Side-chain preferences at a minibinder interface with YbhB

The surface that this binder covers on YbhB, a UPF0098 protein from Escherichia coli, is built mainly from loops. They present proline, methionine and aromatic side chains among charged residues and exposed backbone groups, and a strand adds a tryptophan. The binder is a helical miniprotein of 63 residues. Every structure and binding outcome described here comes from computation rather than experiment.

Target sequence: MKLISNDLRDGDKLPHRHVFNGMGYDGDNISPHLAWDDVPAGTKSFVVTCYDPDAPTGSGWWHWVVVNLPADTRVLPQGFGSGLVAMPDGVLQTRTDFGKTGYDGAAPPKGETHRYIFTVHALDIERIDVDEGASGAMVGFNVHFHSLASASITAMFS

Starting binder sequence: GRPKISKKKFRELFRELKKEFPELTPNQIVQIIYWALGYYGKKNATFETAAKFAEKFERYLRQ

Predicted starting complex, target first:
Amino acid sequence: MKLISNDLRDGDKLPHRHVFNGMGYDGDNISPHLAWDDVPAGTKSFVVTCYDPDAPTGSGWWHWVVVNLPADTRVLPQGFGSGLVAMPDGVLQTRTDFGKTGYDGAAPPKGETHRYIFTVHALDIERIDVDEGASGAMVGFNVHFHSLASASITAMFS
Amino acid sequence: GRPKISKKKFRELFRELKKEFPELTPNQIVQIIYWALGYYGKKNATFETAAKFAEKFERYLRQ
Repeated sequence: MKLISNDLRDGDKLPHRHVFNGMGYDGDNISPHLAWDDVPAGTKSFVVTCYDPDAPTGSGWWHWVVVNLPADTRVLPQGFGSGLVAMPDGVLQTRTDFGKTGYDGAAPPKGETHRYIFTVHALDIERIDVDEGASGAMVGFNVHFHSLASASITAMFS
Repeated sequence: GRPKISKKKFRELFRELKKEFPELTPNQIVQIIYWALGYYGKKNATFETAAKFAEKFERYLRQ
């Protein structure tokens, strides 16, 4: 499985467009373009996440959680997570550590460099049975038992 | 590097912020304290300055 982006390069700085628009940051709060290929046989859905493992919370910071993407999905356009388009039928964004659904960009404490890990997971089931209130941990539990493959791009920001 | 703060001061800030902002989760309170530490530095990260971050965060949640 292979993940690419028109907006991101693995190991590079997160562009300003994808930075948070608050807490001392003046980003645009727009989700990046993500595209994937080399999907395993038997894939029935995808999960896409953005996760900061470096946030000083003891459990990181979930920036974006998208579940139940159809098996024929190969691209999320720029802004998919930013309230610019209606979610396709059956696709769900769940609660992030911001306490709401949708993409919220990087906002590390000043003087800290954090990793922002964008991941696609190919699942062997059509749907995980969660609602918008599901935490990143609850979604991660479902991914653990149903993932056939995953791919990631890590962006850095400070 | 991450700003250093005593366990006692952190616990006091956490308790005061959670009391004033009961709708915020523990992770959100921790993050707010570290936003205040990063922005103001150790000496100036107080309940007053951290509460300013908490208020801005709550306003964002309501948009």

In the starting model, the binder's N-terminal loop places Arg2 against target Asp54, Pro56 and Glu112. Its second helix, from Asn27 to Trp35, lies across target Pro56, Thr57, Trp61 and Pro109, while its third helix brings Phe53, Phe57, Tyr60 and Leu61 to the region around target Met23, Phe98 and Lys100. Each variant is made from, and compared with, the best design so far, termed the incumbent.

The predicted outcome of R2N is no real change in binding. Binder Arg2 forms a salt bridge with target Glu112, rests against Pro56 and hydrogen-bonds to the Asp54 backbone. The shorter, neutral asparagine reaches only Glu112, with which it packs and forms a hydrogen bond. Elsewhere, helix 2 loses some packing while binder Tyr60 gains a backbone hydrogen bond to target Lys100, so the changes may offset one another. The starting design remains the incumbent.

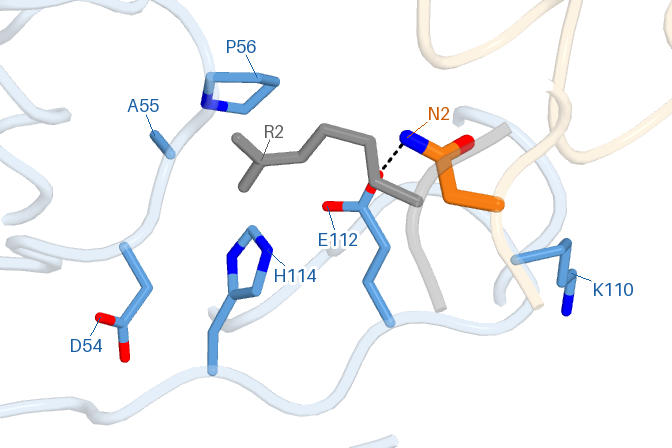
R2N is shown near target Asp54, Pro56 and Glu112, with the old side chain in gray, the new one in orange and target residues in blue. Only one of the repeated predictions is pictured each time, with dashes for its possible hydrogen bonds; some don't hold up in repeat predictions, and the text doesn't count them.

For G1L/Q28W/G38D, predicted affinity is sharply down. Binder Gly1 and Gly38 only graze target Gly111 and Lys110, respectively, whereas Gln28 in helix 2 lies against target Trp61 and hydrogen-bonds to the backbone of Asp97 and Phe98. The variant cannot be placed reliably on the target. A bulky indole is unlikely to reproduce the bonds of the glutamine amide, but the effect of Q28W cannot be separated from those of the glycine substitutions. None is retained.

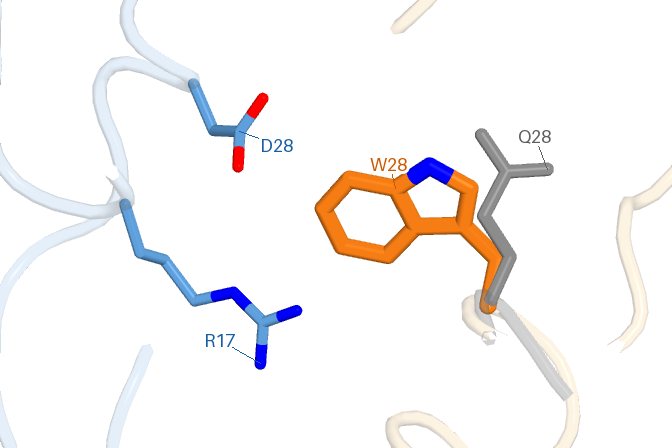
Q28W is shown near target Arg17 and Asp28, with the old binder superimposed on the new pose.

The model estimates that V30S/Y39E greatly diminishes binding. Both positions lie in helix 2, where Val30 contacts target Thr57 and Tyr39 brushes target Lys110. The substitutions remove hydrophobic surface and add a negative charge, but with no dependable model of the new complex, the contacts cannot show which matters. The incumbent is unchanged.

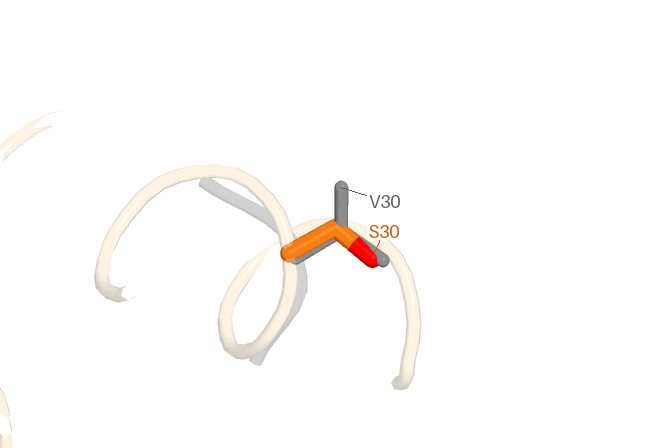
V30S is shown with the old binder overlaid on the new pose and no target residue close enough to draw.

The computed outcome of S6P/R59D/L61I is a large loss of binding. Of these binder residues, only Leu61 has a persistent partner, target Lys100, and the position of the variant on the target is uncertain. Proline could restrict the loop at position 6, and aspartate could destabilize helix 3 at position 59, so an indirect effect on the binder's shape is plausible. The variant is discarded.

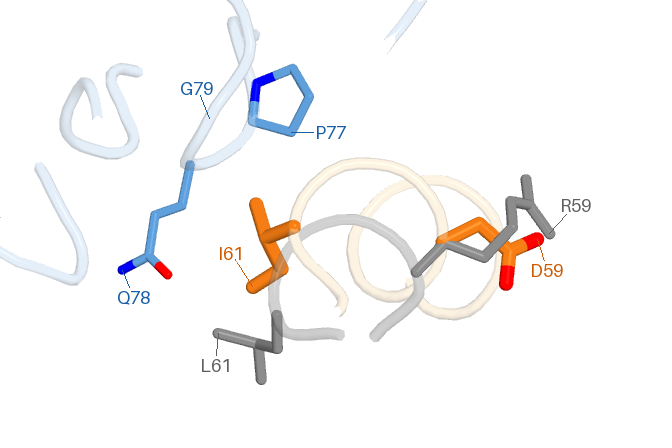
L61I and R59D are shown with target Pro77, Gln78 and Gly79, the old binder being superimposed on the new pose.

With P3K, predicted affinity is up. Pro3 in the binder's N-terminal loop makes only marginal contact with target Glu112, and lysine likewise only skims Lys110 and Glu112. The clearer changes are in its neighbours: binder Gly1 gains a backbone-to-backbone hydrogen bond with target Gly111, and binder Arg2 gains a hydrogen bond to target His114. Farther away, binder Tyr60 adds a backbone bond to target Lys100, while binder Val30 loosens against target Thr57. Removing the proline ring may let the loop settle more favorably. This variant becomes the incumbent.

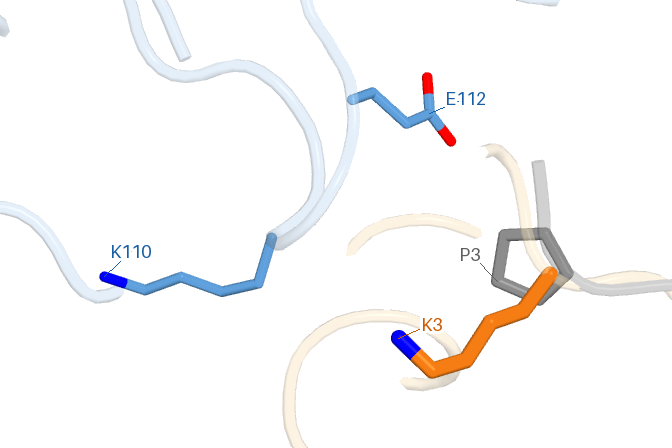
P3K is shown beside target Lys110 and Glu112.

The model estimates that K3I leaves binding essentially unchanged. Unlike lysine, isoleucine packs against target Glu112 and makes a backbone hydrogen bond to it, and binder Trp35 and Tyr39 pick up target Ala107 and Gly24, respectively. However, the loop gives up its hydrogen bonds to target Gly111 and His114, which suggests an exchange between arrangements of similar value. The incumbent keeps Lys3.

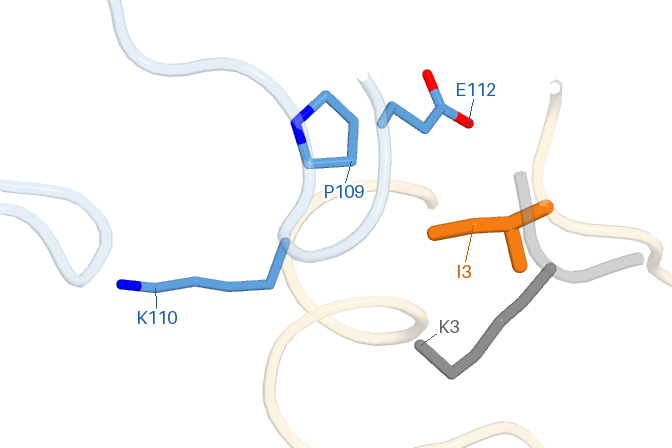
K3I is shown with target Pro109, Lys110 and Glu112.

The predicted outcome of V30I is no appreciable change in binding. In the incumbent, this helix 2 valine sits at the fringe of target Pro56 and Thr57, and the additional carbon of isoleucine makes the contact no firmer. Binder Arg2 also loses its bond to target His114, at little apparent cost. Valine stays.

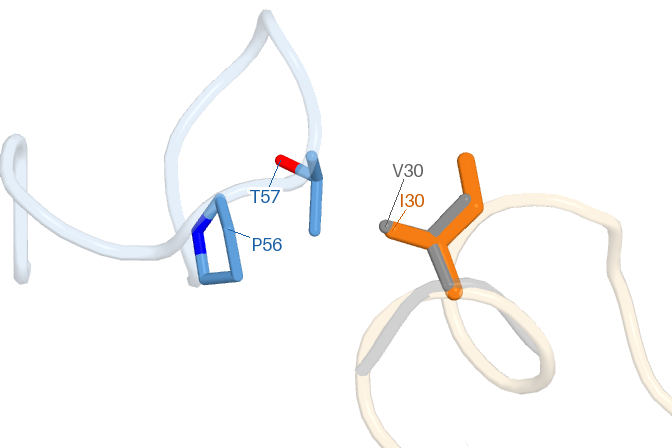
V30I is shown next to target Pro56 and Thr57.

For Y39E, predicted affinity is flat. Binder Tyr39 now lies against target Lys110, but glutamate scarcely reaches that lysine and forms no salt bridge despite its complementary charge. Binder Asn27 gains a hydrogen bond to target Asp97, and the bond from binder Arg2 to target His114 disappears. This tolerance points to V30S, or the combination, as the cause of the earlier V30S/Y39E loss, although the backgrounds differ at position 3. The substitution is not carried forward.

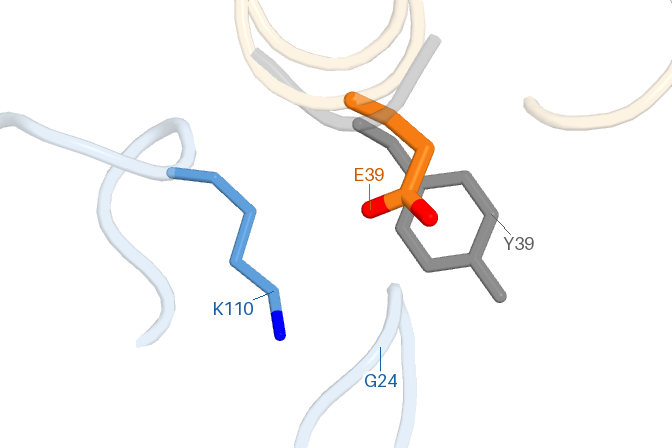
Y39E is shown with target Gly24 and Lys110.

According to the model, R2H/Y34F greatly weakens binding. Histidine at binder position 2 keeps none of the arginine's contacts with target Asp54, Pro56, Glu112 and His114, and the neighbouring bond to target Gly111 is lost. Binder Asn27 and Phe57 also shed some packing. In helix 2, Phe34 covers target Pro56 and Pro109 just as tyrosine does. Loss of the loop's anchoring contacts is a reasonable explanation, but a role for the missing tyrosine hydroxyl cannot be excluded. The incumbent stands.

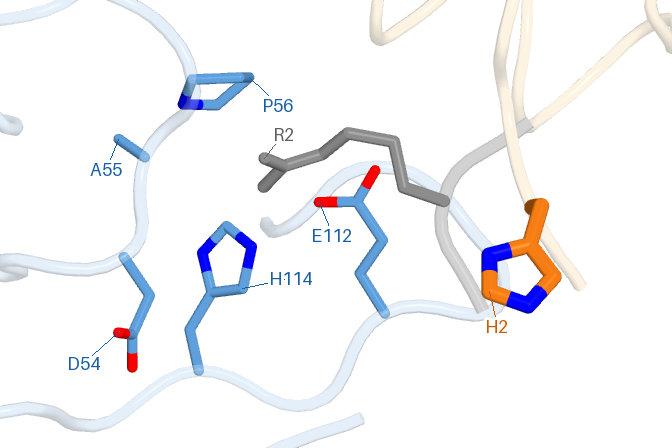
R2H is shown with target Asp54, Pro56, Glu112 and His114.

The computed outcome of K3I/K56E is a slight gain in binding. Binder Ile3 repeats its earlier exchange, engaging target Glu112 at the expense of the bonds to Gly111 and His114. In helix 3, Lys56 hardly meets target Met23, whereas glutamate packs against it and hydrogen-bonds to its backbone, presumably accepting from the amide NH as a lysine side chain cannot. Because K3I alone is neutral on the same incumbent, K56E probably supplies the small benefit, at least alongside Ile3. Both substitutions enter the incumbent.

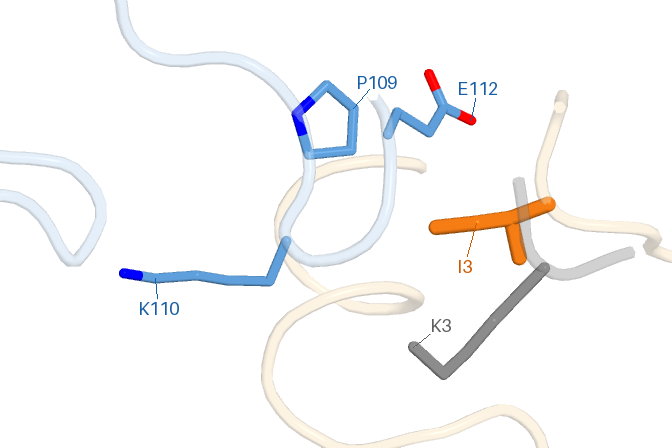
K3I is shown beside target Pro109, Lys110 and Glu112.

With I3M, predicted affinity stays level. Methionine relinquishes the packing and backbone bond that binder Ile3 makes with target Glu112, and binder Gln63 loses a backbone bond to target Lys100. In return, binder Gly1 and Arg2 recover their bonds to target Gly111 and His114. The loop again appears to have alternative arrangements of comparable worth, and Ile3 is retained.

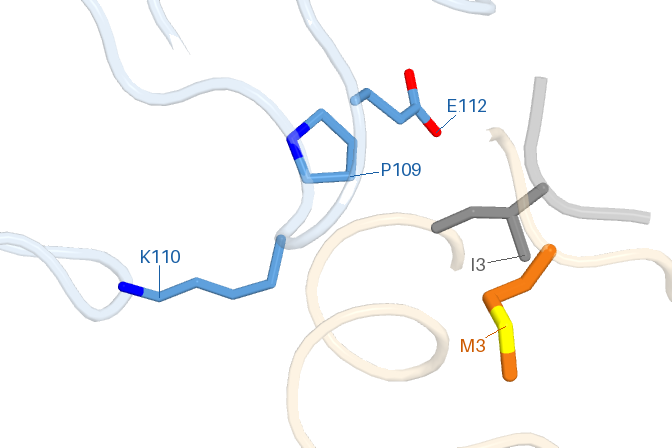
I3M is shown near target Pro109, Lys110 and Glu112.

The model estimates that L61I makes little difference to binding. Near the end of helix 3, leucine contacts target Gly99, while its branched isomer contacts the adjacent Lys100, to which binder Gln63 loses its backbone bond. One peripheral contact seems to serve about as well as the other. This makes L61I an unlikely sole cause of the S6P/R59D/L61I loss. The incumbent keeps leucine.

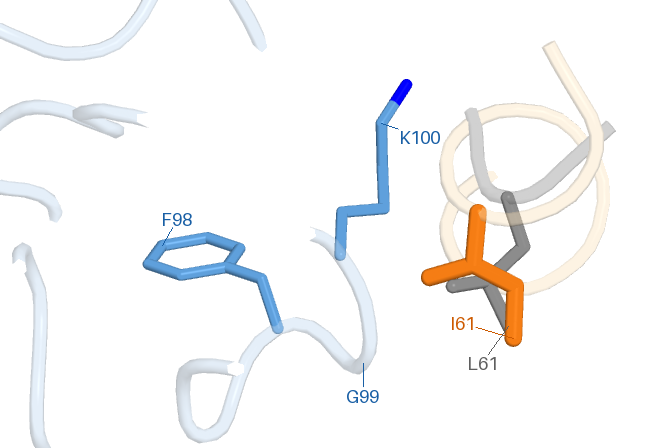
L61I is shown against target Phe98, Gly99 and Lys100.

The predicted outcome of G1R/R2H is no real change in binding. Binder Arg1, like the glycine it replaces, makes only glancing contact. His2 lacks the arginine's salt bridge and its bond to target Asp54, but here it lies against target Pro56 and Glu112 and hydrogen-bonds to the latter. Arginine at position 2 is therefore not indispensable, and the R2H/Y34F loss may reflect different loop neighbours, Y34F, or both. Neither substitution is adopted.

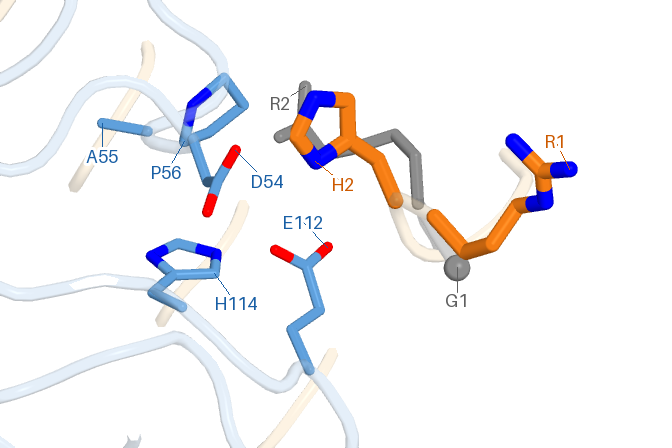
G1R and R2H are shown with target Asp54, Pro56, Glu112 and His114.

For Q31M/F57M/L61I, predicted affinity is slightly up. In helix 2, Gln31 packs only against target Trp61, whereas methionine also reaches Ala55, Pro56, Thr57 and Pro109, a largely nonpolar patch suited to a flexible hydrophobic chain. In helix 3, Met57 preserves the phenylalanine's contacts with target Met23, Trp61 and Phe98, and binder Ile61 touches the target only lightly. Binder Trp35 trades packing on target Ala107 for Trp61, while binder Ile3 releases target Glu112 and the loop's bond to target Gly111 returns. Q31M offers the most visible explanation, although no variant isolates it. All three substitutions are kept.

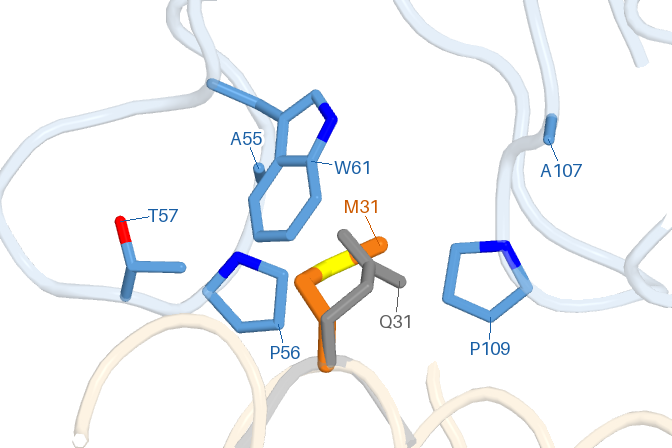
Q31M is shown among target Ala55, Pro56, Thr57, Trp61 and Pro109.

This last variant, P3I/Q31M/K56E/F57M/L61I relative to the start, is the best design overall. Its interface is modelled with confidence, and its predicted binding is far better than that of the starting design.

Final binder sequence: GRIKISKKKFRELFRELKKEFPELTPNQIVMIIYWALGYYGKKNATFETAAKFAEEMERYIRQ

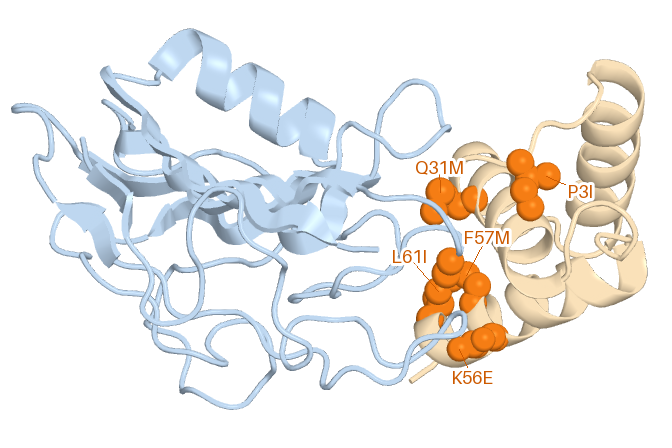
The final complex is shown with the target in pale blue, the binder in pale orange and the side chains that differ from the start as orange spheres.

Taken together, the predictions favor a hydrophobic centre, with binder Met31, Tyr34, Trp35, Phe53 and Met57 covering target Met23, Pro56, Trp61, Phe98 and Pro109. Hydrogen-bonding side chains surround it: binder Gln28 meets the backbone of target Asp97 and Phe98, binder Glu56 that of target Met23, and binder Asn27 and Tyr60 reach target Ser59 and Asp104. Positions 27, 35, 53 and 60 are never varied, so their importance is inferred from contacts alone. In the N-terminal loop, the models favor a polar residue at position 2 that can engage target Glu112, followed by lysine, isoleucine or methionine rather than proline. Binder positions 30, 39 and 61 tolerate isoleucine, glutamate and isoleucine, respectively. The predictions disfavor the combinations that put tryptophan at 28, serine at 30, or proline at 6 with aspartate at 59, as well as the one that pairs Phe34 with a disengaged position 2, although none of these losses can be assigned to a single substitution.